Our target was TM_1254, a phosphorylated carbohydrates phosphatase from Bacillota. The site was a stretch of loop flanked by helices, presenting exposed backbone and a mix of hydrophobic and charged side chains.

This was the target's sequence: MREKLKKIQGVVFDMDGLMFDSERIVQHAWNVAGRQMGYGDLGYENMCHTIGFNVVRRQEYFLKKYGQNFPFEEFKERYREAYAAYVKEHGVPAKKGLHELLRVLKNRGIPMAIATSSSPAHARGNVEKEGIGDYFVGMITGDMVTEGKPSPEIYQKACELLAIEPSKALALEDSLHGIQAAHKAGMVTVMVPDLVQDSGLIDGILDGKAESLLEVAQWMEGES

The binder began as this nanobody: QVQLVETGGGLVQPGGSLRLSCTASGFPVSAASMNWVRQAPGKGLEWLSGINFDGDKKYYVDSVKGRFTISRDNAKNTLYLQMNSLQPDDTAVYFCARGRSLSSPDVSDLHYWGQGTQVTVSS

The predicted pose of the binder on its target:
Amino acid sequence: MREKLKKIQGVVFDMDGLMFDSERIVQHAWNVAGRQMGYGDLGYENMCHTIGFNVVRRQEYFLKKYGQNFPFEEFKERYREAYAAYVKEHGVPAKKGLHELLRVLKNRGIPMAIATSSSPAHARGNVEKEGIGDYFVGMITGDMVTEGKPSPEIYQKACELLAIEPSKALALEDSLHGIQAAHKAGMVTVMVPDLVQDSGLIDGILDGKAESLLEVAQWMEGES
Amino acid sequence: QVQLVETGGGLVQPGGSLRLSCTASGFPVSAASMNWVRQAPGKGLEWLSGINFDGDKKYYVDSVKGRFTISRDNAKNTLYLQMNSLQPDDTAVYFCARGRSLSSPDVSDLHYWGQGTQVTVSS
């Protein structure tokens, strides 16, 4: 990986699931809801078994594990409230290795931008709460594009913002559609999965895969 | 290619008003921090005002607070500076500039600059 990244002149970050760990808040919210309902720390016990589930599969899982009487609608209402309360007070926590990678890239003089499907207010809130705004040249948000991922548009605009050829820019993504968007833009692509999952559907278009942003930071460290 | 072009300068009497425009190309004006800076004759660069990427926060140096208003029109990809109650010591070349980061209002942290537009306040 370090050889492939030697010529990188800029980095574009996806935001949700890549920079910020919404799954950690979901786990917290499920714990709160579970305790309120008398089921205990449901997030601690169940998040690892339900990664990637839609609401229907999640409901089936809880009914099977806790019985057909499990009050899933009440659980859903309570964890949504706990999630919102947590985000209001604390923001969304950073993913492992985010600050380490940002420092490495800054020390190397590599400019950075964000490309997110989120609104400007959500994106600003996360960046401000984490205190990382000084690292980024700017961000391309969902309202600035006509087509979302897997269209390359958001990554093309991010490379234009950085004034860098896409072939010399690294995209960091957690999603299949995000990797497709960055690849179509002509960027170097590294997947950092938000969950434990197989990337087999896009292995042919990935340039690399990392377990966390800390591993990416280690690849970007080393000699100049 | 990133480019910034200022317009709207000119000659105005003391107490008058002008609105400066800065048209951006090569990036959405809302994607980065945008700033106004001026240089009076024989003086250094003075940062005046900035607007964050989402337009929610606007900043001003004390000498222009209440007289100058920064704004933008995302559809026209244009930054504005409305200048009211102009005085002779507001005479300067006015530049728009893009910050190096989302939170860079200091003159040393400005990366892309326009060519500038002359404002002259004189009776």

Numbering ran sequentially along each chain, without an antibody scheme. All structures and binding changes were computed by a model judging predicted interfaces, and none was measured.

At the outset, the nanobody's CDR1 lay against target Ile140, Met144 and Leu161, CDR2 gathered around target Arg124, and CDR3 followed the target from Gly133 to Gly138. Each variant was made from, and compared with, the best design so far, the parent.

The first variant, Ser30Asn in CDR1, ranked higher. Serine had only grazed target Met144, whereas asparagine rested against it, so the extra reach probably helped. This became the parent.

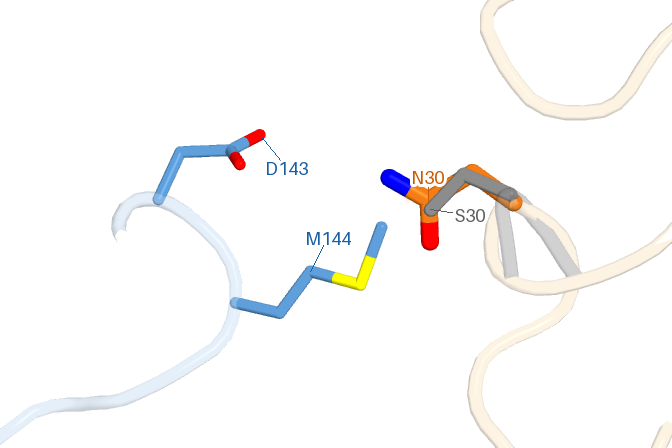
Ser30Asn is shown near target Asp143 and Met144, with the old side chain gray, the new one orange and target residues blue. Only one of the repeated predictions is pictured each time, with dashes for its possible hydrogen bonds; the description keeps to bonds found in a majority of the models.

Ser103Asn + Asp106Ser, both in CDR3, was predicted to stabilize the complex. Asn103 retained hydrogen bonding to target Asp134, gave up serine's bond to that residue's backbone, and settled against target Gly133. Position 106 had no lasting target contact either way. Both mutations were carried forward, their separate contributions unknown.

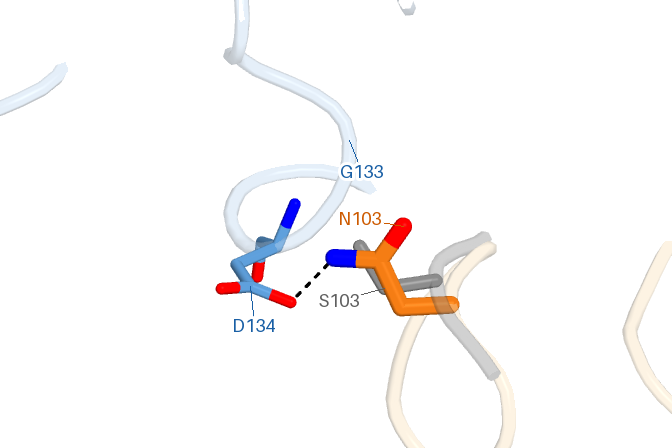
Ser103Asn is shown with target Gly133 and Asp134.

Asn30Ser + Asn103Ser was inferior by the score. Restoring the serines loosened contact with target Met144 and removed the packing against target Gly133, although Ser103 still hydrogen-bonded to target Asp134. Since Ser106 remained, at least one asparagine evidently mattered, and the parent kept both.

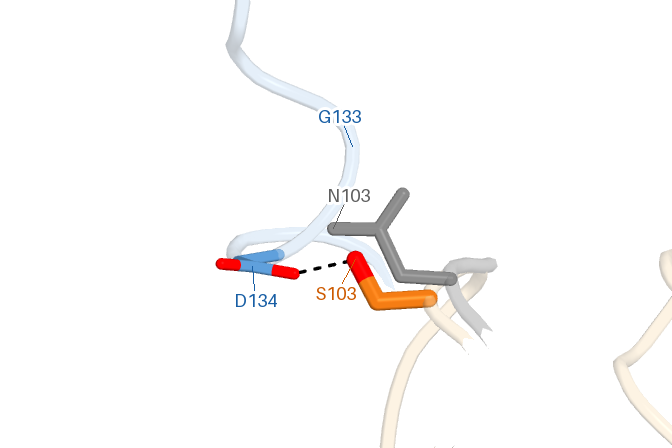
Asn103Ser is shown with target Gly133 and Asp134.

Asn103Asp was expected to reduce affinity sharply. The hydrogen bond to target Asp134 disappeared, along with packing against target Gly133, and binder residues 30, 53 and 102 also lost contacts. Aspartate resembles asparagine in shape, but its side chain cannot donate that bond, and its charge probably repelled Asp134.

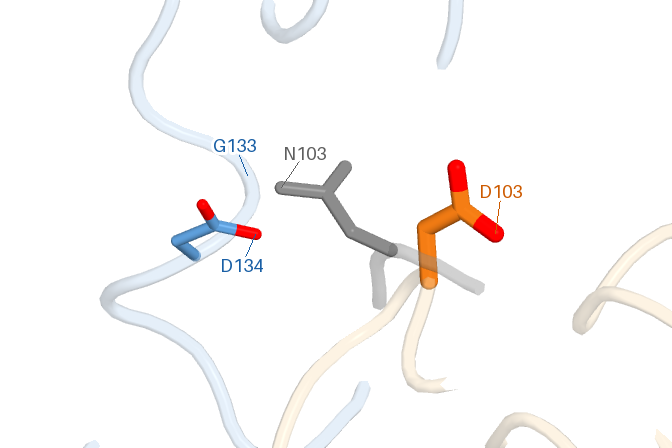
Asn103Asp appears beside target Gly133 and Asp134.

Pro28Ile + Asp109Glu ranked lower. In CDR1, proline had nestled against target Ile140 and Met144, while isoleucine met target Lys157 instead. Position 109, in CDR3, made no persistent contact before or after. Leaving the hydrophobic patch was a plausible cause, though neither mutation was tested alone.

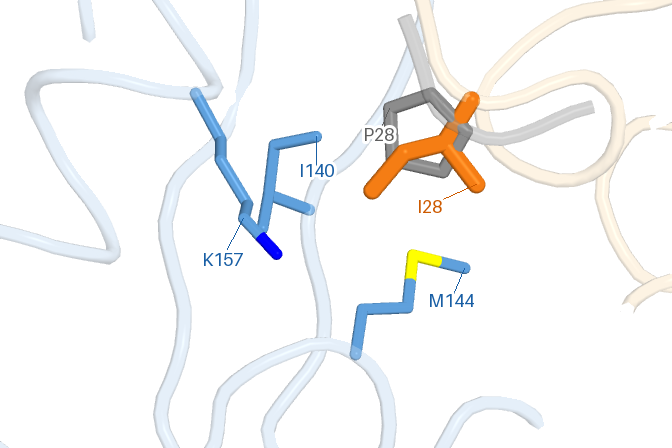
Pro28Ile is shown with target Ile140, Met144 and Lys157.

Asn103Gly was predicted to destabilize the complex greatly. Without a side chain, this position let go of target Gly133 and Asp134, and binder Pro28 lost target Met144. Of the residues tried here, asparagine and serine could donate a side-chain hydrogen bond, which may explain their advantage over glycine and aspartate.

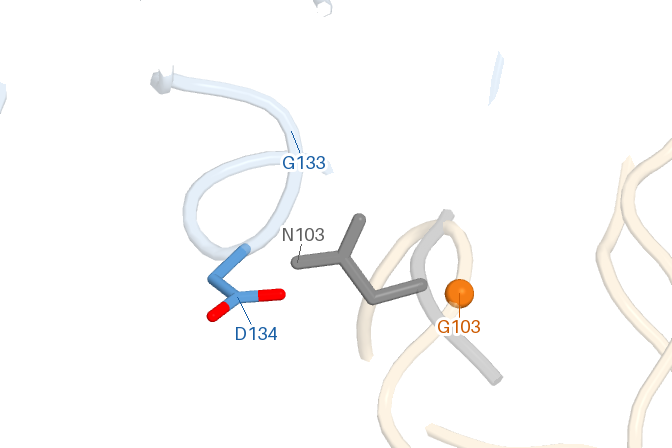
Asn103Gly appears beside target Gly133 and Asp134.

With Phe53Tyr + Arg98Trp, the design ranked far lower. In CDR2, phenylalanine had touched target Pro120, Arg124 and Met139. Tyrosine lay along the target loop instead, hydrogen-bonding to the backbone of Gly133, while its own backbone bonded to Arg124. In CDR3, tryptophan leaned on target Leu161 but lacked arginine's hydrogen bond to its backbone. The nanobody shifted and CDR1 contacts rearranged, with neither mutation separately accountable.

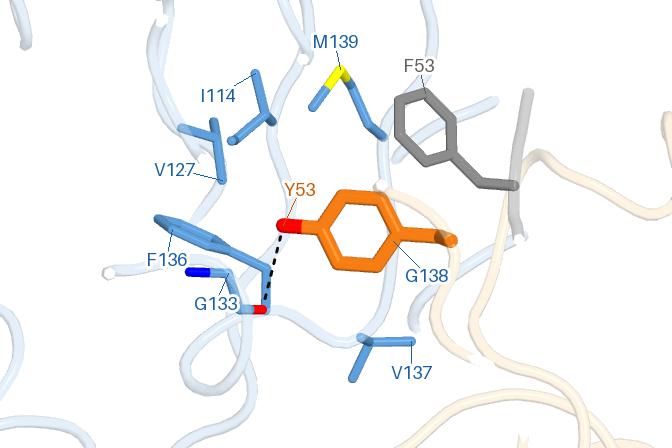
Phe53Tyr is shown with target residues including Gly133, Phe136 and Met139.

Asp54Asn, in CDR2, was expected to reduce affinity. Asparagine still touched target Arg124, but the salt bridge was gone, and both it and binder Phe53 lost touch with target Pro120. With side-chain size almost unchanged, the negative charge seemed to be what counted.

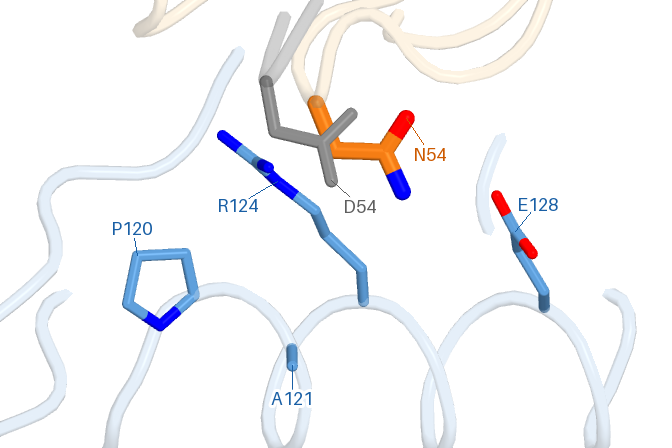
Asp54Asn is shown with target Pro120, Ala121, Arg124 and Glu128.

Leu102Phe, in CDR3, was inferior by the score. Leucine had lain along the target loop, its backbone hydrogen-bonded to those of Gly133 and Phe136. The ring additionally reached target Val127 and Val137, but the bond to Gly133 was lost, as was binder Asn103's packing there. Broader contact apparently did not repay the disturbed backbone pairing.

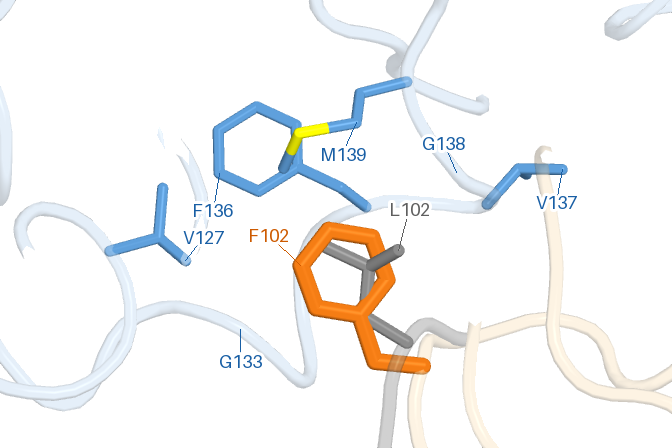
Leu102Phe appears among target Val127, Gly133 and Phe136 through Met139.

Gly99Phe, also in CDR3, ranked far below the parent. Glycine had just brushed target Val137, and the variant could not be placed reliably on the target. The loop may have needed glycine's smallness or flexibility, but there were no new contacts to interpret.

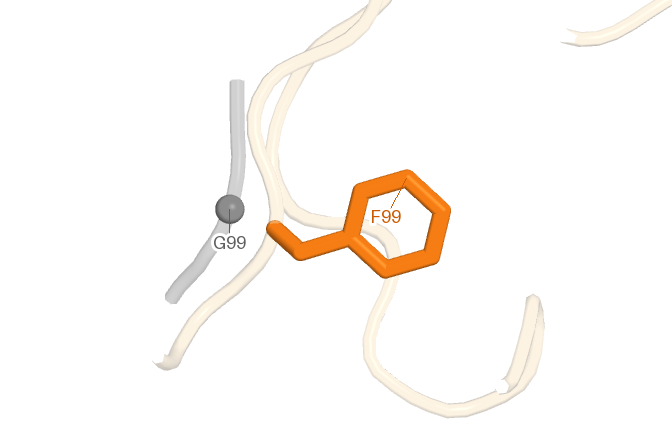
Gly99Phe is overlaid on the parent's pose, with no target residue near enough to draw.

For Leu102Ser, the prediction was a strongly destabilized complex. Leucine had covered target Gly133, Phe136, Gly138 and Met139, whereas serine yielded no trustworthy binding arrangement. Together with the phenylalanine result, this suggested a need for hydrophobic bulk of about leucine's size and shape.

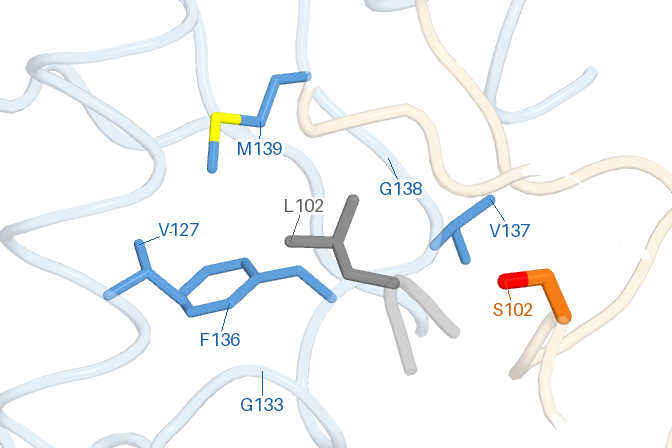
Leu102Ser is overlaid on the parent's pose beside target Val127, Gly133 and Phe136 through Met139.

Ser101Pro, in CDR3, was far inferior by the score. Serine had rested on target Asp134, while proline met target Tyr135 and Phe136. The binder moved, gaining contacts along the target loop but losing CDR1 contacts with target Ile140, Met144 and Leu161. Proline's constrained backbone may have forced that rearrangement.

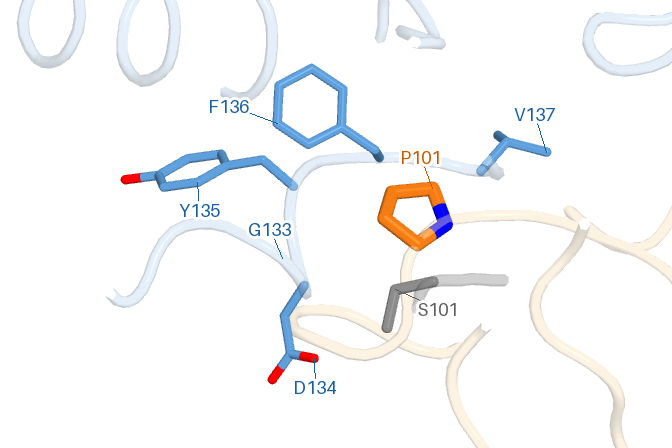
Ser101Pro is shown with target Gly133 through Val137.

Arg98Tyr + Ser101Thr was expected to reduce affinity substantially. Tyrosine preserved hydrogen bonding to the backbone of target Leu161 and touched target Val137, while threonine traded target Asp134 for bonds to the backbone of target Gly133 and Phe136. Elsewhere, binder Pro28 and Asn30 left target Met144, and binder Asp54 lost packing against target Arg124. Those losses may have outweighed the gains, though the mutations' effects could not be separated.

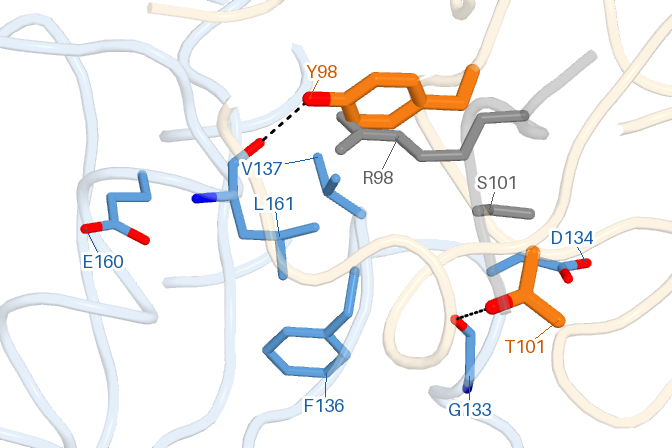
Arg98Tyr + Ser101Thr is shown with target Gly133, Asp134, Phe136, Val137, Glu160 and Leu161.

Ala32Tyr, in CDR1, ranked much lower. Alanine had lightly touched target Val137 and Leu161, and with tyrosine the model found no dependable placement. There was probably too little room for the ring.

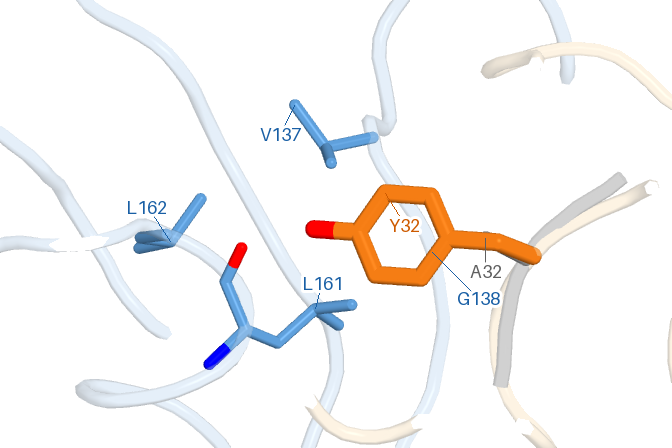
Ala32Tyr is overlaid on the parent's pose near target Val137, Gly138, Leu161 and Leu162.

Pro105Arg, in CDR3, was expected to enhance affinity and was kept. Neither residue steadily touched the target, although binder Asn103 gained packing against target Asp134. Removing proline may have let the loop settle, but direct contacts did not explain the result.

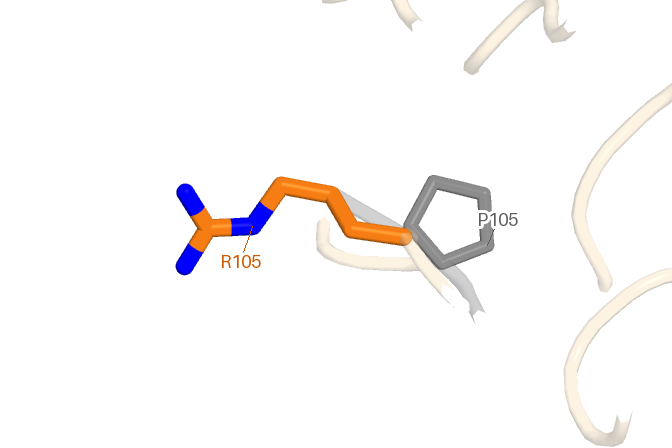
Pro105Arg is shown with no target residue near enough to draw.

The best design overall therefore carried Ser30Asn + Ser103Asn + Pro105Arg + Asp106Ser, and it ranked far higher than the starting nanobody.

This was its sequence: QVQLVETGGGLVQPGGSLRLSCTASGFPVNAASMNWVRQAPGKGLEWLSGINFDGDKKYYVDSVKGRFTISRDNAKNTLYLQMNSLQPDDTAVYFCARGRSLNSRSVSDLHYWGQGTQVTVSS

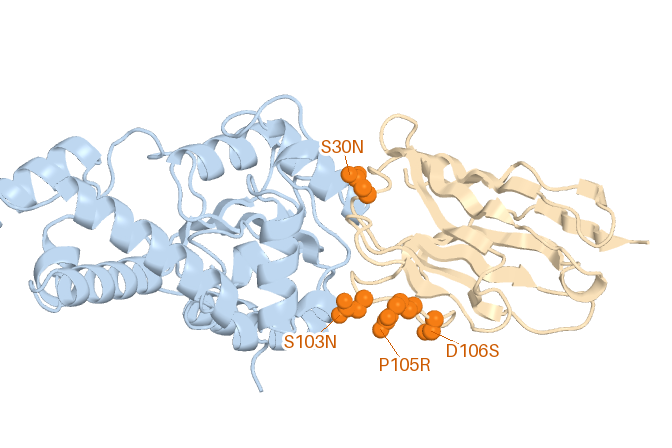
The final complex is shown with the target pale blue, the binder pale orange and side chains differing from the start as orange spheres.

So what did this target want from a binder? In CDR1, the predictions favored Phe27, Pro28 and Asn30 against the target's hydrophobic Leu161, Ile140 and Met144, with binder Ala31 pairing its backbone with target Met139. In CDR2, they favored Phe53 packed beside target Arg124 and a negative charge at position 54, whose salt bridge to that arginine was joined by binder Asp56. In CDR3, the preferred design had Arg98 bonded to the backbone of target Leu161, a medium-sized hydrophobic Leu102 paired with the target loop, and a neutral hydrogen-bond donor, Asn103, facing target Asp134. Arginine was preferred to proline at 105.

The predictions disfavored large rings at binder positions 32 and 99, proline at 101, aromatic or small polar replacements at 102, and aspartate or glycine at 103. Aromatics at 98 fared poorly too, though they were only tried alongside other mutations. Across this site, new contacts generally did not make up for disturbing the backbone pairing or CDR1's hold on the hydrophobic patch.